User: The target is TusB, a sulfurtransferase complex subunit from Oceanospirillaceae. Where does this 92-residue minibinder sit on it?

Target sequence: MSNETLHILSKGPGSADLFSKCLMTLNENDHLLLIEDGVYWATKGVAEALDSIPCSVSLLKADLEARGVSNTLGNVVDDNEFVNLTANYKRSISWF

Starting binder: DRLVEEVIRELGLNEEEAEFARKLYSYVREGSAKADIRELLERDPGLREAAKITAVGPTPKEVVEFARATKSGRRLYRRLWRYFNKYYRVSS

Modelled complex:
Amino acid sequence: MSNETLHILSKGPGSADLFSKCLMTLNENDHLLLIEDGVYWATKGVAEALDSIPCSVSLLKADLEARGVSNTLGNVVDDNEFVNLTANYKRSISWF
Amino acid sequence: DRLVEEVIRELGLNEEEAEFARKLYSYVREGSAKADIRELLERDPGLREAAKITAVGPTPKEVVEFARATKSGRRLYRRLWRYFNKYYRVSS
């Protein structure tokens, strides 16, 4: 199918309710992009929460670097890729 | 609106950057009004209760072309896109 929805989550593990609501909306044609404090979801010990996500998950490079987060997920996107993501989905939903 | 002009002044954007910021703001404002999330709301009623969400359509090619042209343009796009989408709420 086509690229349906880009989900952008800016809150970290301290906002588990928001995270849970975001996860309930994901489908296989979506993409989850973690930004700002959301990049903390990629930290060891917490990253298992991402295992059941049915779509691609990425983390914004600038926010990882700003927070010193070591990402083991492998899907890091830079500013060019951020532009592409926001242009290539039918819609973007920001969770903050 | 006054939001984009405040951002232009606060960040000290030059004339070219200011024009880009206004185009991006206009896209967020107009795109938010046209974003169709009705099907998502029907599938997940919790979205109606998530007071801290915004939605927007795909970024127009004109805005994309400016952002892709330089590293600084891509960085400005990221900052402003996040800022405008965080602080501009769609009323349904």
């Amino acid at each position: 199918m086509s690229n349906e929805t880009l989900h952008i989550l800016s809150k970290g593990p301290g906002s588990a309710d928001l995270f849970s609501k975001c996860l309930m909306t994901l489908n296989e044609n979506d993409h989850l992009l973690l930004i700002e404090d959301g990049v903390y979801w990629a930290t060891k010990g917490v990253a298992e929460a991402l295992d059941s996500i049915p779509c691609s998950v990425s983390l914004l490079k600038a926010d990882l670097e700003a927070r010193g987060v070591s990402n083991t997920l492998g899907n890091v996107v830079d500013d060019n890729e951020f532009v592409n993501l926001t242009a290539n989905y039918k819609r973007s939903i920001s969770w903050f | 609106d006054r939001l984009v002009e405040e951002v232009i002044r606060e960040l000290g954007l030059n004339e070219e950057e200011a024009e880009f910021a206004r185009k991006l703001y206009s896209y967020v404002r107009e795109g938010s009004a046209k974003a169709d999330i009705r099907e998502l709301l029907e599938r997940d009623p919790g979205l109606r209760e998530a007071a801290k969400i915004t939605a927007v359509g795909p970024t127009p090619k004109e805005v994309v072309e400016f952002a892709r042209a330089t590293k600084s343009g891509r960085r400005l796009y990221r900052r402003l896109w996040r800022y405008f989408n965080k602080y501009y709420r769609v009323s349904s």

Reply: The site spans a target strand, Arg91 to Trp95, the terminal Phe96, and a helix running from Asp79 to Ala87. The binder pairs its own strand with the target's and lays helices against the surrounding surface. Every structure and outcome here is a computed prediction, with no laboratory measurement behind it.

Each step changes the parent sequence, meaning the best design so far, and only an improvement replaces it.

User: Evaluate L47D with R75W: better binder, worse binder, or equivalent?

Reply: A far worse binder, by prediction. In the parent sequence, Leu47 rests against target Trp95, while binder Arg75 only grazes target Asp79. The variant has no reliable placement. Putting a charge against an aromatic ring is a plausible cause, though the changes aren't tested separately.

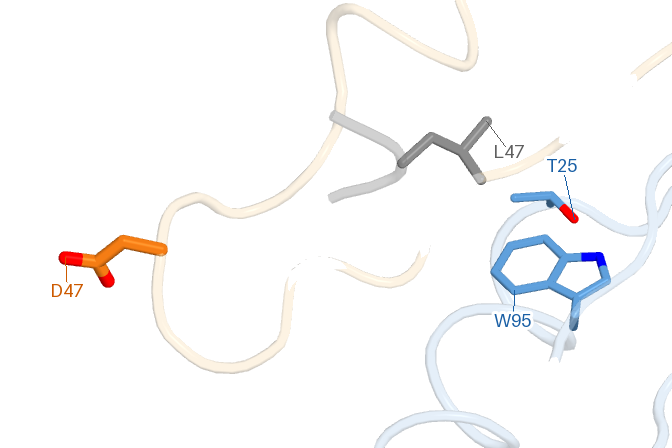
L47D laid onto the earlier design's pose, with the old side chain gray, the new one orange, and target Thr25 and Trp95 blue. The close-ups each come from a single predicted structure, whose polar contacts are dashed; the text goes by what most predictions agree on, which may be fewer bonds.

User: With L40F, D44N, K52Q and W81F, does the binder become less sticky?

Reply: No, it is predicted to be about equally sticky, so the parent sequence stays. Binder Phe40 adds contacts with target His7 and Thr25, Gln52 reaches target Leu18, and Asn44 stays against target Thr25. The smaller Phe81 keeps target Phe82 and Thr86 but loses Ile8 and Ser92. Gains and losses may cancel.

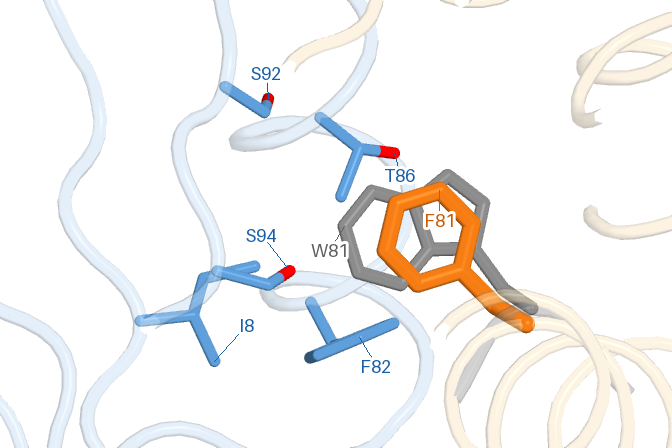
W81F beside target Ile8, Phe82, Thr86 and Ser92.

User: What do K52Y, I53T, R74K and R89Q do to affinity?

Reply: They lower the predicted affinity. Binder positions 52, 53 and 74 keep their partners, and position 89 loses only a faint touch on target Phe96, so the contacts explain little. On the binder's strand, polar threonine may cover target Trp95 less well than isoleucine does.

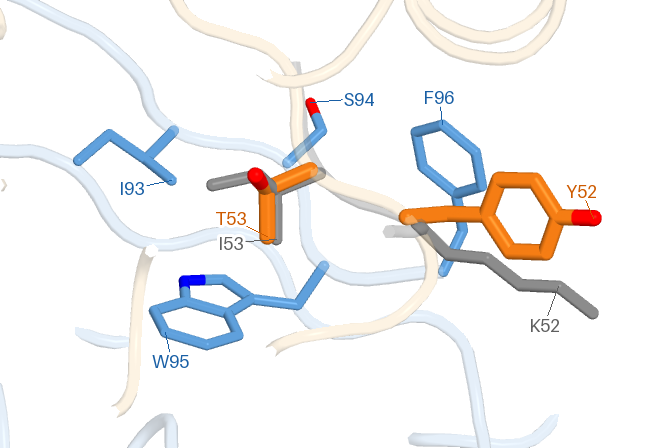
K52Y and I53T along target Ile93 to Phe96.

User: True or false: the variant with D44A, P58M, R68H and R82K binds less tightly than the parent sequence.

Reply: True, it is expected to bind far less tightly, and no dependable bound arrangement emerges. In the parent sequence, Arg82 forms salt bridges with target Glu36 and Asp63, Arg68 hydrogen-bonds to target Asn84, and Asp44 and Pro58 meet target Thr25 and Ala87, respectively. Disturbing any of these could contribute.

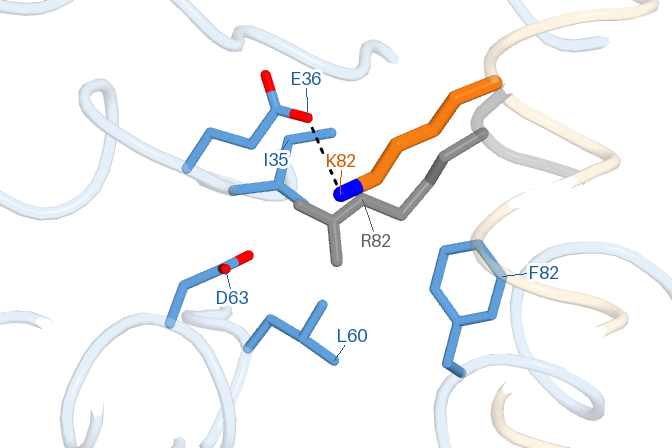
R82K near target Ile35, Glu36 and Asp63.

User: Would leaving the D36A and R68H variant off the panel mean missing a better binder?

Reply: No, predicted binding declines. Binder Ala36 loses the backbone hydrogen bond that aspartate makes with target Arg91. Binder His68 still bonds to target Asn84 and adds Asn80 and Val83, so the loss at position 36 may outweigh those gains.

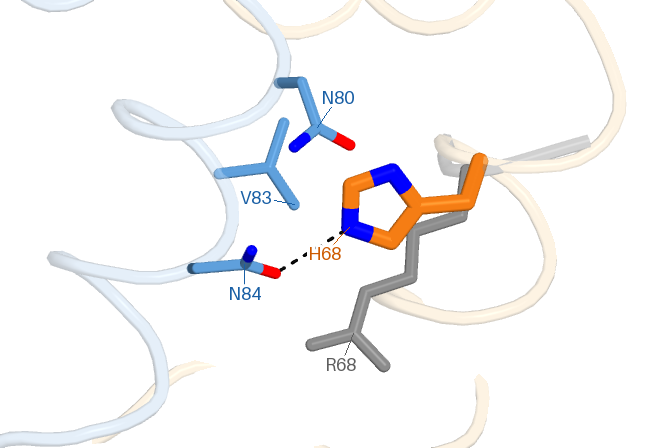
R68H beside target Asn80, Val83 and Asn84.

User: How does A55V with T59P rate: better, worse, or equivalent?

Reply: Better in the predictions, and both changes enter the parent sequence. On the binder's strand, Ala55 hardly reaches the target, whereas Val55 lies against target Arg91 and Ile93. In the following loop, Pro59 keeps target Ala87 but gives up threonine's hydrogen bonds to target Thr86.

Valine suits strands, and its added nonpolar contact may outweigh the losses, which include binder Lys86's salt bridge to target Glu36. Proline may also stiffen the loop.

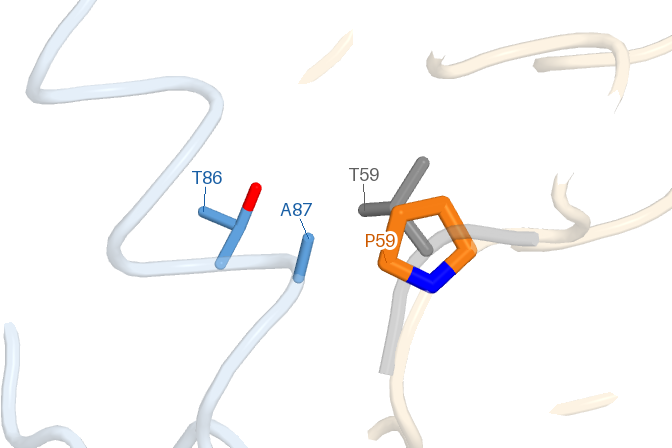
T59P next to target Thr86 and Ala87.

User: Do L40F, A50T, K52N and W81F make the binder less sticky?

Reply: No, it is modelled as stickier, and all four carry forward. Binder Phe40 settles against target Arg91 and Ile93, where leucine only skims Ile93. Binder Asn52 adds a hydrogen bond to the backbone of target Phe96, and Thr50 brushes target Lys21 and Trp95. Binder Phe81 loses target Ser92 but this time retains Ile8.

L40F and W81F also appear in the earlier neutral step, so the accompanying changes or the new parent sequence seem to matter.

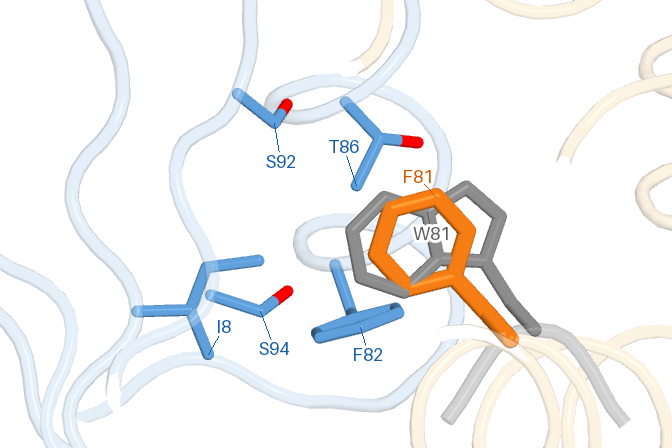
W81F among target Ile8, Phe82, Thr86 and Ser94.

User: What happens to affinity with F40L and T54I?

Reply: Computed affinity falls. Binder Leu40 keeps the ring's partners, and Ile54 preserves strand pairing with target Ser94 while adding Phe96. Elsewhere, binder Pro58 and Asn85 lose contact with target Ala87 and Ser94, respectively. A subtly poorer fit is possible, but the local contacts offer no clear cause.

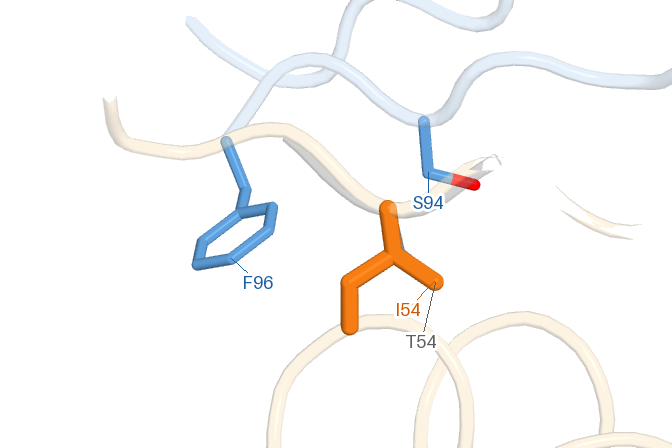
T54I beside target Ser94 and Phe96.

User: True or false: G46I with R74A loosens binding relative to the parent sequence.

Reply: False; predicted binding tightens, and this becomes the parent sequence. Binder Gly46 has no lasting contact, but isoleucine reaches Lys21, Met24 and Thr25 on a target helix. Binder Ala74 still meets target Asp79 and Asn80, as arginine does. The newly covered patch probably helps, though neither change is tested alone.

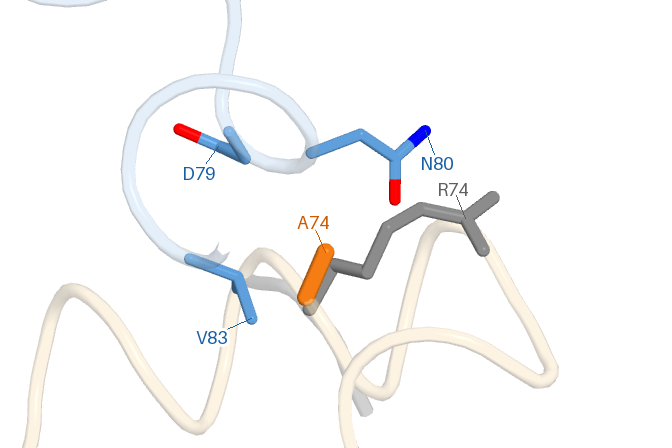
R74A near target Asp79, Asn80 and Val83.

User: If I skip Y77F with K86H, do I miss a better binder?

Reply: No, binding is expected to weaken. Binder Phe77 still lies against target Phe82, Val83 and Thr86, but lacks the hydroxyl for tyrosine's hydrogen bond to Thr86. Binder His86 keeps lysine's contact with target Phe96. The missing bond is a reasonable suspect.

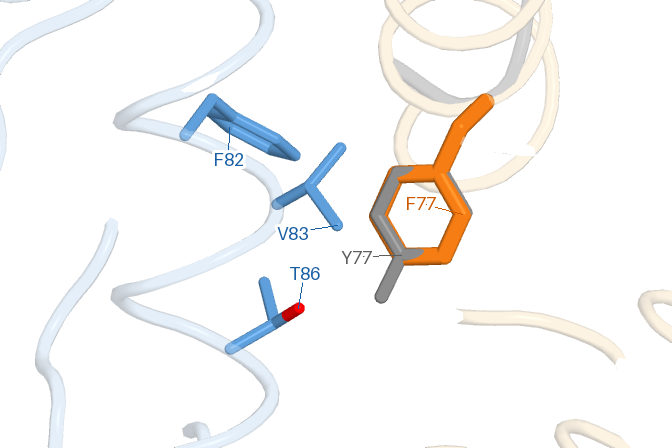
Y77F against target Phe82, Val83 and Thr86.

User: Evaluate D44G with P58N: better, worse, or equivalent?

Reply: Worse, as modelled. Binder Gly44 loses a light touch on target Thr25, and Asn58 trades proline's contact with target Ala87 for a hydrogen bond to the backbone of target Tyr89. Both changes could make binder loops more flexible, a cost the new bond may not repay.

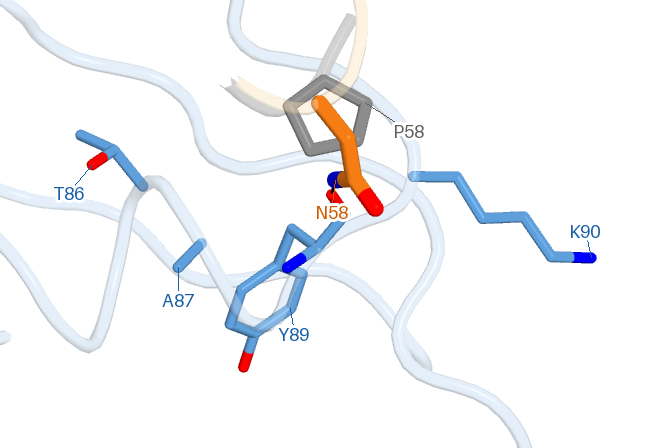
P58N near target Ala87, Tyr89 and Lys90.

User: With F40L, P58F, V64D and Y77W, is the binder less sticky?

Reply: Yes, far less sticky by prediction. Binder Leu40 loses target Ile93, and neither Phe58 nor Asp64 maintains its predecessor's close contact with target Ala87. Binder Trp77 preserves tyrosine's partners, including the hydrogen bond to target Thr86. Reduced packing and a charge beside nonpolar target Val83 and Ala87 may both hurt.

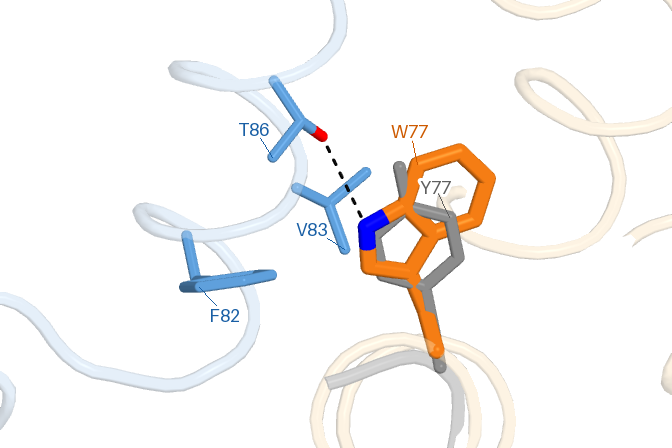
Y77W beside target Phe82, Val83 and Thr86.

User: How do F40W, V56I, G57M and R82Q affect affinity?

Reply: They lower predicted affinity sharply. Binder Trp40 and Ile56 keep the existing contacts, and position 57 remains marginal. Binder Arg82, however, bridges to target Glu36, bonds to Ser10 and leans on Ile35 and Phe96, whereas glutamine only bonds to target Asp63. Losing that long, charged side chain probably matters, although binder Val55 also loses its packing.

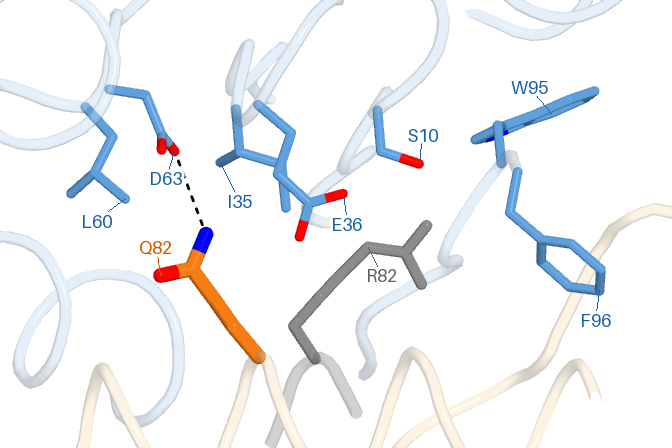
R82Q among target Ser10, Ile35, Glu36, Asp63 and Phe96.

User: True or false: the Y77L and R78H variant binds less tightly than the parent sequence.

Reply: True, much less tightly in the predictions. Binder Leu77 holds only target Val83, giving up tyrosine's contacts with target Phe82 and Thr86. Binder His78 stays against target Leu60 and Phe82 but loses arginine's salt bridge to target Asp79, as fits a shorter, mostly neutral side chain. Both changes plausibly loosen the hold on this target helix.

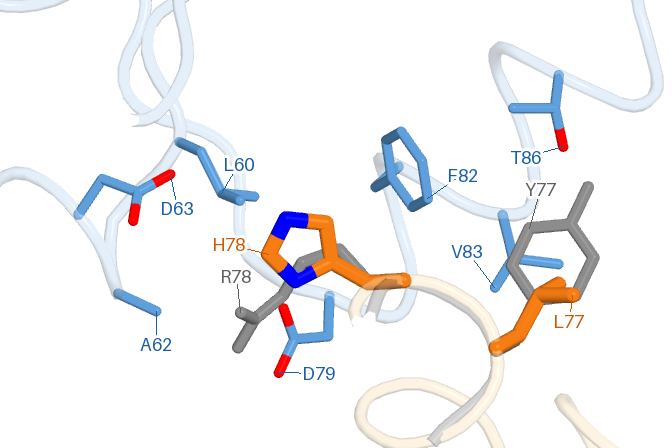
Y77L and R78H facing target Leu60, Asp79, Phe82, Val83 and Thr86.

User: Would omitting I46T with I53M mean overlooking a better binder?

Reply: No, modelled binding declines. Binder Thr46 only grazes target Lys21 and no longer reaches Met24 or Thr25, while binder Met53 retains target Ile93 and Trp95. This supports the idea that a larger nonpolar side chain helps at position 46, though methionine may carry its own cost.

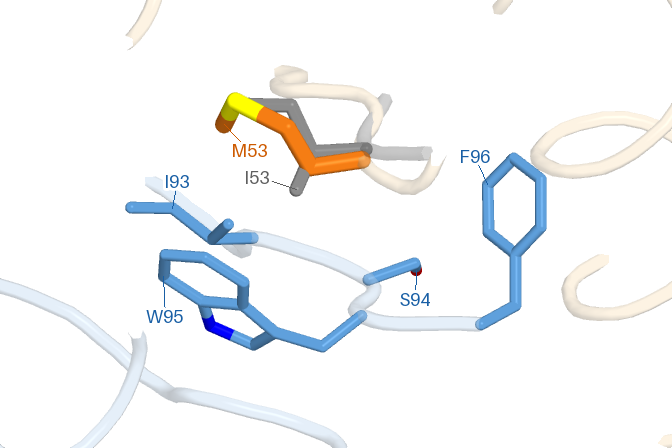
I53M beside target Ile93 and Trp95.

User: Is F81M with K86Q better, worse, or equivalent?

Reply: Far worse, by prediction. Binder Phe81 nestles against target Ile8, Phe82 and Thr86, whereas methionine finds no stable contact. Binder Gln86 keeps target Phe96, but binder Arg82 loses target Ser10, Ile35 and Phe96. The rigid ring may both fill this nonpolar patch and help position its neighbour.

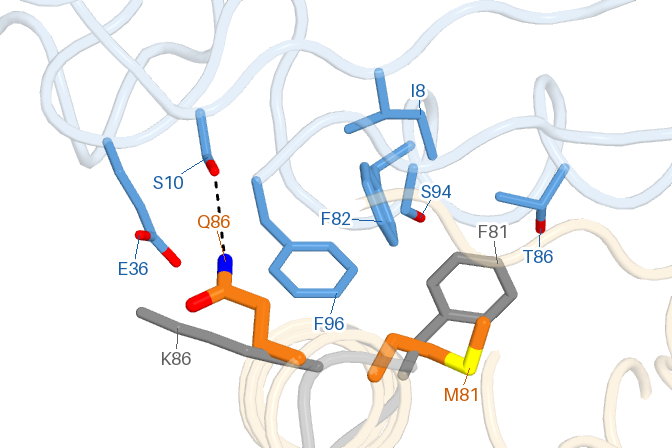
F81M and K86Q near target Ile8, Phe82, Thr86 and Phe96.

User: Does the binder lose stickiness with F81W and K86R?

Reply: Yes, it is predicted to lose a great deal. Binder Trp81 keeps phenylalanine's partners and adds target Ser92. Binder Arg86 gains a salt bridge to target Glu36 but approaches the positively charged target Lys11. Meanwhile, binder Arg82 exchanges target Ser10 and Phe96 for Asp63. Repulsion or that rearrangement may contribute, but the contacts don't readily explain so large a drop.

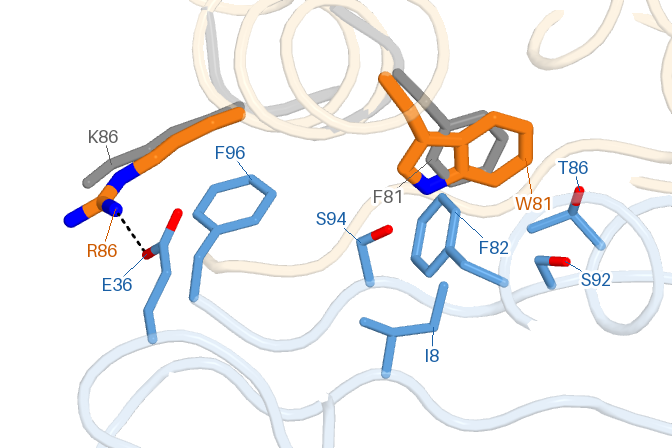
F81W and K86R near target Ile8, Glu36, Phe82 and Phe96.

User: What do F40D, P58V, P59I and K86R do to affinity?

Reply: They greatly lower the expected affinity. Binder Asp40 forms a salt bridge with target Arg91 but loses the ring's packing there and on Ile93. Binder Val58 bonds to the backbone of target Lys90, yet it and Ile59 surrender the prolines' contacts with target Ala87. Binder Arg86 gains target Ser10 and Glu36, while binder Phe81 loses target Ile8. The new polar bonds apparently cannot make up for the lost nonpolar fit.

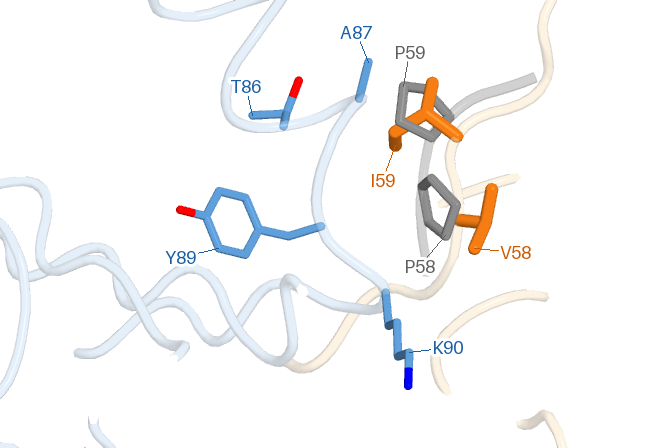
P58V and P59I beside target Thr86, Ala87 and Lys90.

User: Which design is best overall?

Reply: The one carrying A55V and T59P, then L40F, A50T, K52N and W81F, then G46I and R74A. It is predicted to bind far better than the starting binder, with a confidently modelled interface.

Its sequence is: DRLVEEVIRELGLNEEEAEFARKLYSYVREGSAKADIREFLERDPILRETANITVVGPPPKEVVEFARATKSGARLYRRLFRYFNKYYRVSS

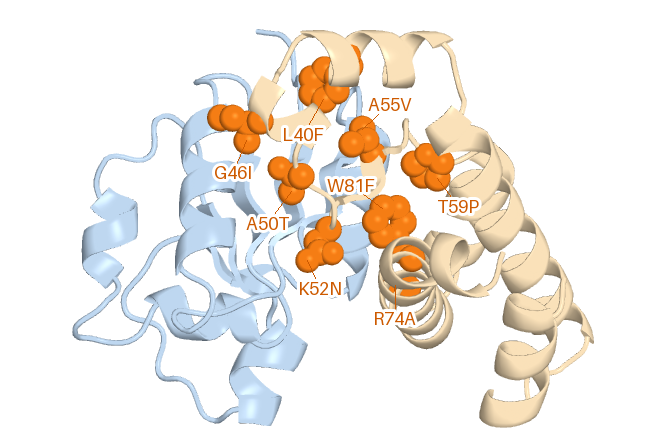
The whole final complex, with the target pale blue, the binder pale orange, and side chains that differ from the start as orange spheres.

User: What does this target want from a binder?

Reply: The predictions favor backbone pairing from binder positions 52, 54 and 56 to target Phe96, Ser94 and Ser92, surrounded by nonpolar side chains. Binder Phe40, Leu47, Ile53 and Val55 cover the face formed by target Arg91, Ile93 and Trp95. Binder Ile46 extends that cover to target Met24 and Thr25, and prolines at 58 and 59 fit against target Ala87.

On the binder's last helix, they favor tyrosine at 77 for packing and a hydrogen bond to target Thr86, phenylalanine at 81 against target Ile8 and Phe82, and arginines at 78 and 82 facing target Asp79 and Glu36.

Because the changes come in groups, individual preferences remain inferences. With that caution, the predictions argue against aspartate at binder positions 40, 47 or 64, nonaromatic residues at 77 or 81, and replacing binder Arg78, Arg82 or Lys86. They favor keeping close nonpolar packing over trading it for extra polar bonds.